Q: The target is an ABM domain-containing protein from the Terrabacteria group, possibly a single domain of it.

Its sequence is: MYARITVLEWKMGQKHEGMEEMLQLLRDRIVPTAKLQQGFKGFLGLLDRREGKAMAITLWEMETDLQASEVSGYYRAQLAELVPLSDLYTTPPYREVYEVIVQE

The starting minibinder is: SIWKELTEEAQEILRKDPESNRKDFEELLEEAKEVAEELAEAGDDEEFSKVAQLIEWLEYFYKEEFN

Backbone model:
């Protein structure tokens, strides 16, 4: 099982607005589309309200499923959903990939 | 606003296959930079800041896709 983590950080003073728009985007567009992807196993949205930092974690059955989600353009299309919010964040979103070694 | 028009165009380009959209992406980057220069000359600091941020995002995505 593999995880992709997408990280976002809000500008100071924009934490509330960035968070609400992100939650709406996750519920209405990001999560529904993720559920349709081959090998998708789950989604975790994590939020640090004090630091204005969020992580979207997608879980994939196989590494090849995660890779296919990038090659097909699915992940790029998800990132495109964030572009209208670009003035609320400190940096572009970035990704990290991990093998899941423990899940309980 | 011109920033909203640029963000909508960016979304459409980013949804496409990188190999078919590289030229459009480069043209969008050039357009956004020209718009930023015009906004700076006009003294529209808020719109300039938004377009400058969008350019930073677009350059990041361009490097991820083509470099």
């Amino acid at each position: 099982m593999y995880a992709r983590i997408t990280v976002l950080e809000w500008k100071m003073g924009q934490k509330h607005e960035g968070m609400e728009e992100m939650l709406q985007l996750l519920r209405d567009r990001i999560v529904p589309t993720a559920k349709l992807q081959q090998g998708f196993k789950g989604f975790l949205g994590l939020l640090d309200r004090r630091e204005g930092k969020a992580m979207a974690i997608t879980l994939w059955e196989m590494e090849t499923d995660l890779q296919a989600s990038e090659v097909s353009g699915y992940y790029r299309a998800q990132l495109a959903e964030l572009v209208p919010l670009s003035d609320l964040y400190t940096t572009p979103p970035y990704r990290e990939v991990y093998e899941v070694i423990v899940q309980e | 606003s011109i920033w909203k028009e640029l963000t909508e165009e960016a979304q459409e380009i980013l949804r496409k296959d990188p190999e078919s959209n590289r030229k459009d992406f480069e043209e969008l980057l050039e357009e956004a930079k020209e718009v930023a220069e015009e906004l700076a000359e006009a003294g529209d600091d808020e719109e300039f800041s938004k377009v400058a941020q969008l350019i930073e995002w677009l350059e990041y995505f361009y490097k991820e896709e083509f470099n």

A: All structures and binding outcomes here are computer predictions, not measurements.

Q: After p.Pro18Lys, in the binder's second helix, how well does it bind?

A: Probably about as well as before. Pro18 rests against the target's Arg76, whereas lysine only grazes it, so this contact seems to count for little. The starting design remains the reference, the best so far, on which each round builds.

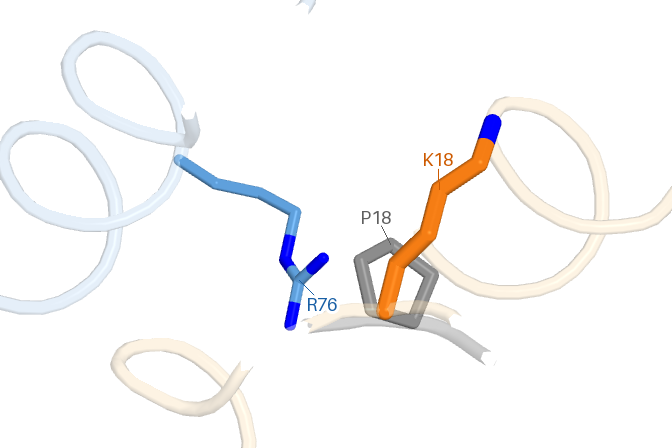
The p.Pro18Lys mutation beside target Arg76, with the old side chain gray, the new one orange and target residues blue. Dashes in these pictures mark polar contacts in a single prediction; only those that persist from model to model count as bonds in the text.

Q: Would p.Asp17Glu, in the preceding loop, make the binder better?

A: Probably not; it looks unchanged. Aspartate hardly reaches the target's Arg76, and the longer glutamate forms a salt bridge with it. Exposed charge pairs compete with water, which may explain why this one adds nothing. Asp17 stays.

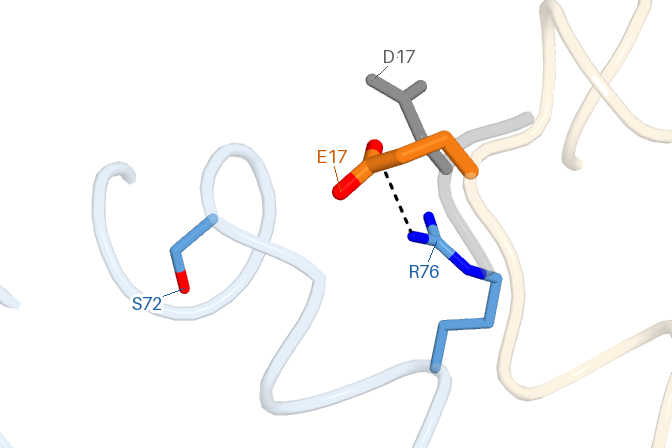
The p.Asp17Glu mutation with target Ser72 and Arg76.

Q: How does binding shift, if at all, with p.Lys16Ser in that loop and p.Asp24Ala in the second helix?

A: Predicted binding doesn't shift appreciably. Binder residue 16 hydrogen-bonds to the target's Arg76 through its backbone, which serine does as well as lysine. Residue 24 has no lasting target contact in either form. Neither mutation is kept.

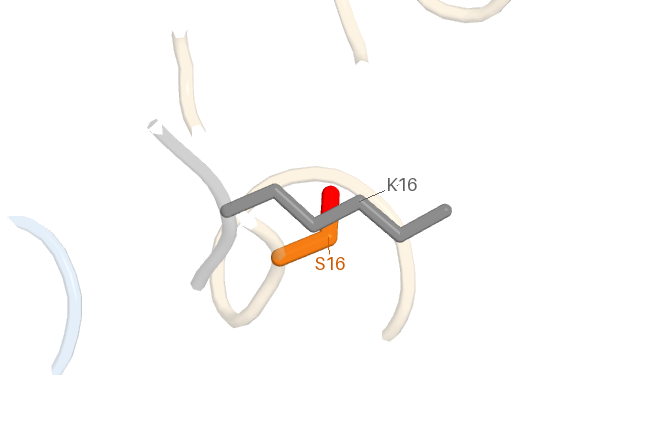
The p.Lys16Ser mutation, with no target residue near enough to draw.

Q: Would p.Ala10Glu, in the first helix, be a gain or a loss?

A: A large predicted loss, so Ala10 stays. Alanine just brushes the target's Val83, and with glutamate the binder has no reliable placement. A longer, charged side chain probably fits poorly beside that hydrophobic residue.

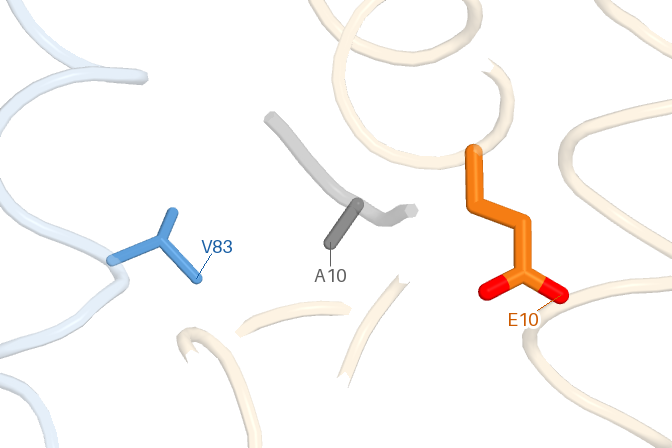
The p.Ala10Glu variant laid onto the earlier design's pose, beside target Val83.

Q: Is binding better after p.Gln11Leu in the first helix and p.Tyr60Met in the third?

A: No, it is predicted to be far worse, and both are dropped. Binder Gln11 hydrogen-bonds to the backbone of target Ala80 and lies against Pro84, while binder Tyr60 leans on target Pro92. The variant has no trustworthy pose. Leucine cannot make that hydrogen bond and methionine lacks a flat ring, but either or both could be responsible.

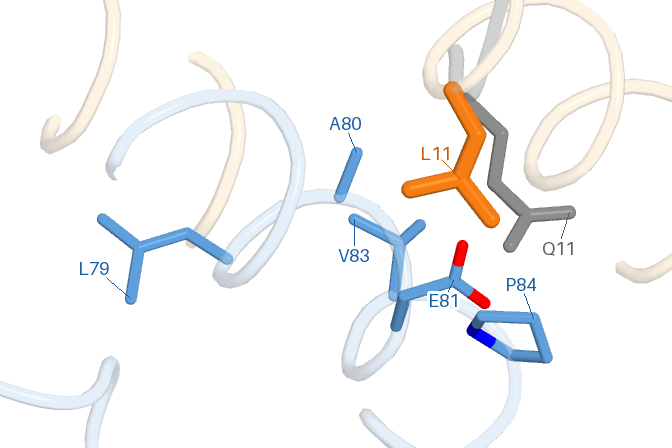
The p.Gln11Leu variant laid onto the earlier design's pose, with target Leu79, Ala80, Glu81, Val83 and Pro84.

Q: How would p.Glu65Leu, in the third helix, change engagement with the target?

A: It leaves modelled engagement about the same. Glu65 both lies against the target's Arg76 and forms a salt bridge with it; leucine keeps only the packing. The charge pair therefore seems replaceable. The reference stands.

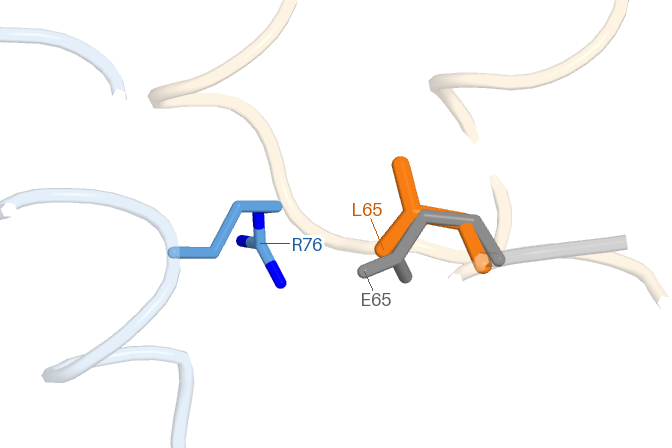
The p.Glu65Leu mutation beside target Arg76.

Q: How well does the binder do after p.Gln11Arg alone?

A: Probably about as well as before. Arginine gives up glutamine's hydrogen bond to the target's Ala80 backbone, but lies along Ala80 and Pro84. It also brings a positive charge near target Arg29. That hydrogen bond is apparently not essential, though with nothing gained, Gln11 stays.

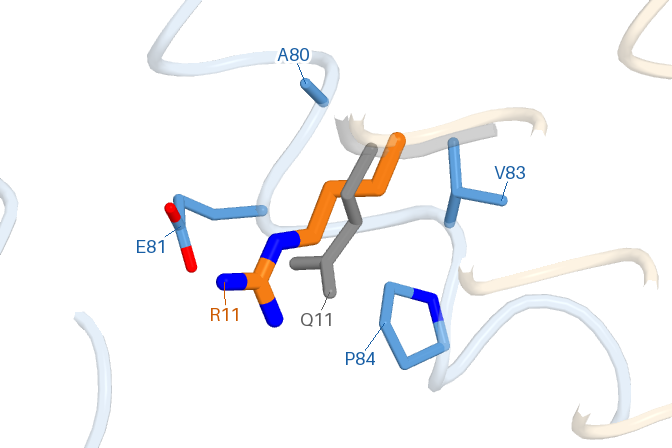
The p.Gln11Arg mutation with target Ala80, Glu81, Val83 and Pro84.

Q: Would p.Trp57Arg, in the third helix, improve it?

A: Probably not; it looks far worse. Trp57 nestles among the target's Leu82, Val83, Ser86, Tyr89, Thr91, Pro92 and Pro93, where a helix runs into a loop. With arginine, no dependable pose emerges. This largely nonpolar pocket presumably suits a broad ring much better than a flexible, charged chain. Trp57 is retained.

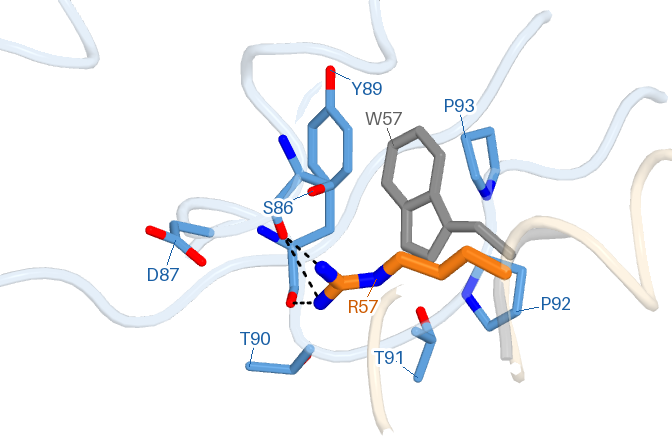
The p.Trp57Arg mutation with target Ser86, Asp87 and Tyr89 through Pro93.

Q: Does binding shift with p.Phe61Val, one turn further along?

A: Not noticeably, in the prediction. Phe61 touches the target's Leu79 and Pro93, and the smaller valine makes no steady contact. Other contacts rearrange, perhaps compensating: binder Lys50 gains a salt bridge with target Asp87 and binder Glu65 reaches target Leu79, while the backbones of binder Leu14 and Lys16 lose their hydrogen bonds to Arg76. Phe61 stays.

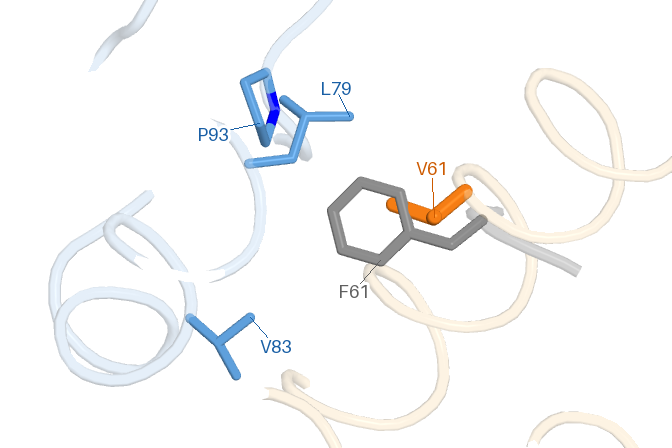
The p.Phe61Val mutation with target Leu79, Val83 and Pro93.

Q: Would p.Leu14Ala in the first helix, with p.Glu56Gln in the third, be a gain or a loss?

A: A predicted loss, so neither is kept. Leu14 covers the target's Arg76 and Ala80, and its backbone hydrogen-bonds to Arg76. Binder Glu56 only skims target Pro92. The variant's placement is uncertain. Losing leucine's bulk is a plausible cause, but this round cannot separate the mutations.

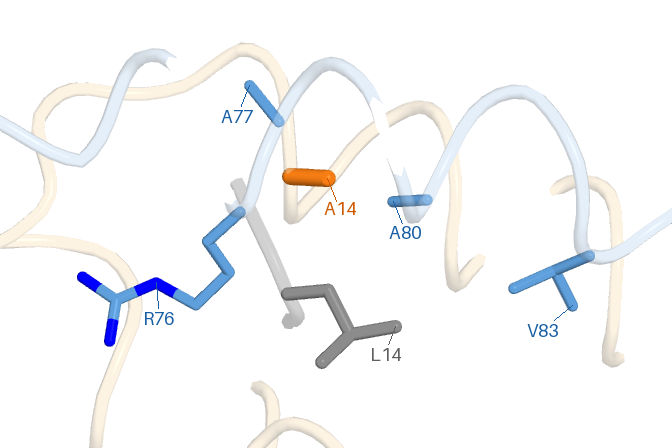
The p.Leu14Ala mutation with target Arg76, Ala77, Ala80 and Val83.

Q: Is binding better after p.Glu65Phe, or not?

A: Yes, it is predicted to be far better. Phenylalanine gives up the salt bridge with the target's Arg76, but still lies against that residue and also reaches Leu79. Binder Phe61 trades target Pro93 for Val83. Since leucine at 65 brought no gain, hydrophobicity alone seems insufficient; the ring's shape and reach probably matter. This becomes the reference.

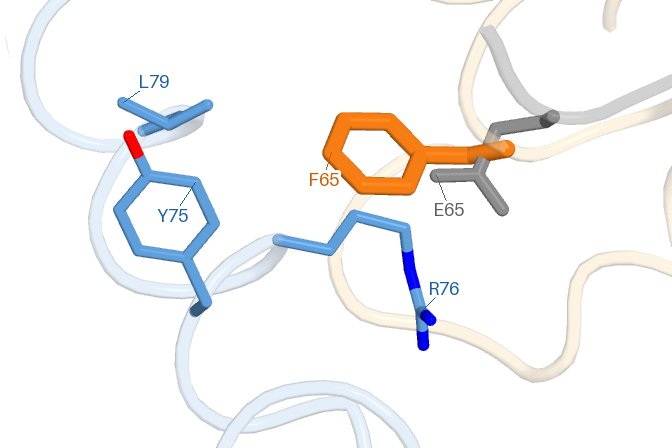
The p.Glu65Phe mutation with target Tyr75, Arg76 and Leu79.

Q: How would p.Thr7Met in the first helix, together with p.Phe65Trp, change engagement?

A: It greatly weakens modelled engagement. Methionine adds the target's Pro84 to threonine's contact with Val83, and tryptophan touches Arg76 and Leu79 as phenylalanine does. Binder Tyr60 gains contacts, but binder Leu14 stops packing against Arg76, and binder Glu64 loses a salt bridge with target Arg95. The extra bulk may displace the binder, though neither mutation can be singled out. Both are dropped.

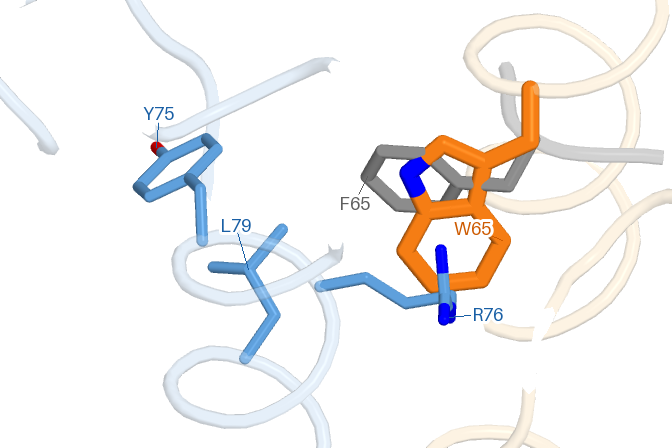
The p.Phe65Trp mutation with target Tyr75, Arg76 and Leu79.

Q: After p.Leu14Glu, how well does the binder bind?

A: Probably far less well. Leucine's fit against the target's Arg76 and Ala80 gives way to no convincing pose. Although glutamate could in principle pair with arginine, this spot seems to need nonpolar cover. Leu14 stays.

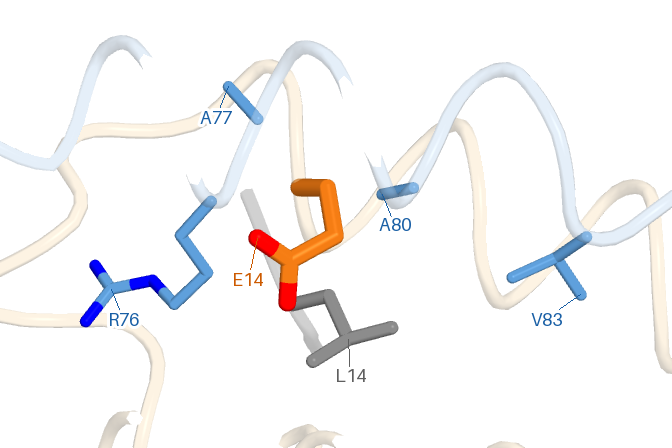
The p.Leu14Glu mutation with target Arg76, Ala77, Ala80 and Val83.

Q: Would p.Glu56Lys make the binder better?

A: Probably, yes. Both side chains make only glancing contact with the target's Thr90 and Pro92, so the contacts don't explain the gain. Reversing the charge might help at longer range, but that is conjecture. Lys56 joins Phe65 in the reference.

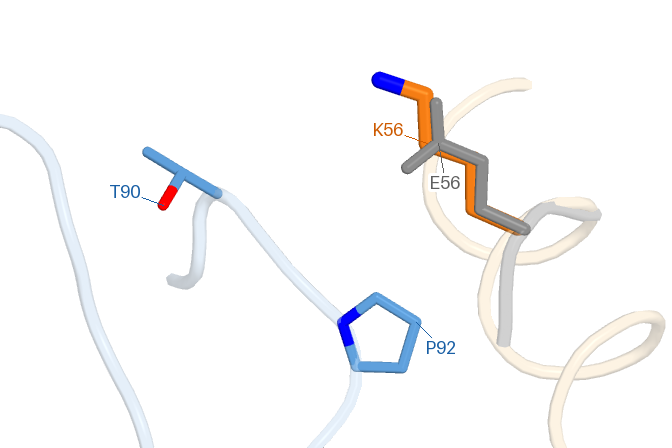
The p.Glu56Lys mutation with target Thr90 and Pro92.

Q: How does binding shift, if at all, with p.Trp3Phe, early in the first helix?

A: It shifts upward in the prediction. Tryptophan touches the target's Pro84 and Asp87. Phenylalanine keeps only Asp87, while binder Thr7 picks up Pro84. The smaller ring may let the helix settle more comfortably. Phe3 is carried forward.

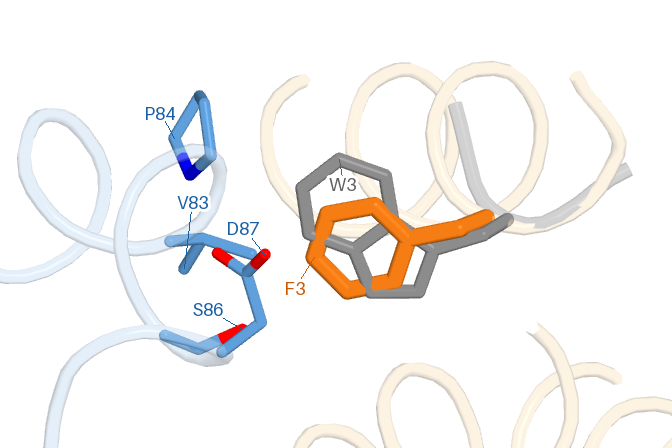
The p.Trp3Phe mutation with target Val83, Pro84, Ser86 and Asp87.

Q: Would p.Leu14Asp be a gain or a loss?

A: A large predicted loss. Aspartate keeps the backbone hydrogen bond to the target's Arg76 and the contact with Ala80, and swaps packing on Arg76 for a salt bridge. Despite some new contacts along the third helix, binder Arg15 loses its salt bridge with target Glu81, and binder Lys16 and Pro18 lose their hold on Arg76. As with glutamate, charge seems a poor substitute for leucine's nonpolar bulk. The reference stands.

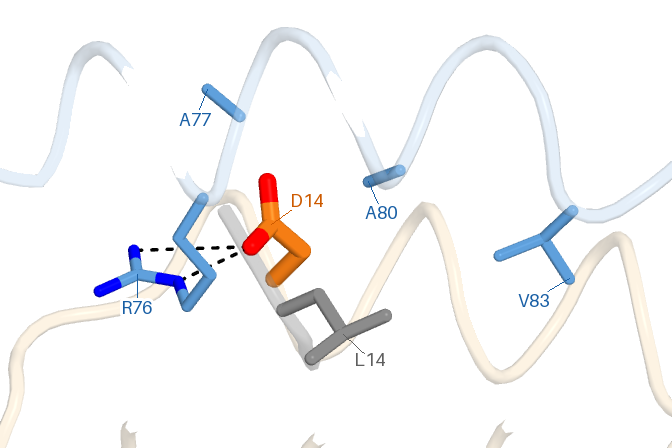
The p.Leu14Asp mutation with target Arg76, Ala77, Ala80 and Val83.

Q: Is binding better after p.Thr7Val with p.Lys16Ala?

A: Better, yes, as modelled. Valine resembles threonine in shape but lacks its hydroxyl, which may suit the same nonpolar partners, target Val83 and Pro84. Alanine preserves the backbone hydrogen bond to target Arg76. Binder Trp57 gains a hydrogen bond to the target's Thr91 backbone, while binder Tyr60 and Phe61 reach target Tyr94 and Pro93, respectively. The credit belongs to the pair, and both enter the reference.

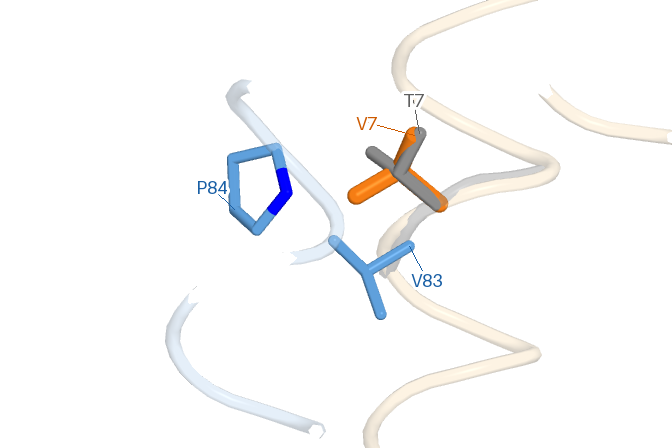
The p.Thr7Val mutation with target Val83 and Pro84.

Q: How would p.Tyr60Phe change engagement?

A: It weakens predicted engagement. Without the hydroxyl, the ring keeps the target's Pro92 and Pro93 but exchanges Tyr94 for Leu79. Binder Trp57 loses its hydrogen bond to Thr91, and binder Phe61 leaves Pro93 and touches Arg76. The hydroxyl may help orient this aromatic cluster. Tyr60 stays.

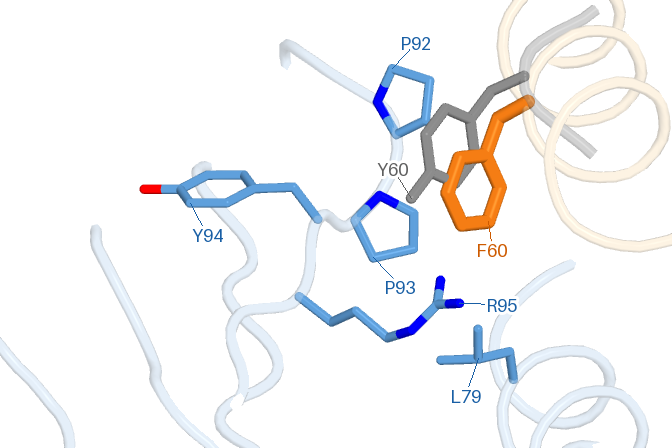
The p.Tyr60Phe mutation with target Leu79, Pro92, Pro93, Tyr94 and Arg95.

Q: Which design is best overall?

A: The one combining p.Trp3Phe, p.Thr7Val, p.Lys16Ala, p.Glu56Lys and p.Glu65Phe. It is predicted to bind far better than the start, with a confidently modelled interface.

Its sequence is: SIFKELVEEAQEILRADPESNRKDFEELLEEAKEVAEELAEAGDDEEFSKVAQLIKWLEYFYKEFFN

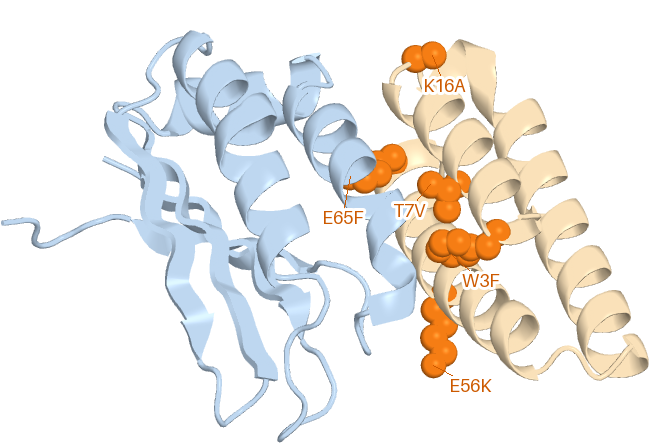
The whole final complex, with the target pale blue, the binder pale orange and side chains that differ from the start as orange spheres.

Q: What does this target want from a binder?

A: The predictions favor nonpolar and aromatic cover over the target's helix from Tyr75 to Asp87 and the loop after it. On the binder's third helix, that means tryptophan at 57 in the pocket around target Leu82, Val83 and Pro93, tyrosine at 60 along Pro92 to Tyr94, and phenylalanine at 65 against Tyr75, Arg76 and Leu79. Position 61 is more forgiving, and lysine is preferred to glutamate at 56 for unclear reasons.

On the first helix, they favor leucine at 14 over target Arg76 and Ala80, alanine at 10 beside Val83, and phenylalanine over tryptophan at 3. Valine at 7 and alanine in the loop at 16 are supported as a pair.

They disfavor acidic residues at binder positions 10 and 14, arginine at 57, removing the hydroxyl at 60, and enlarging 7 and 65 together. New salt bridges to target Arg76 bring no predicted gain; a well-fitting nonpolar side chain against it looks the better choice.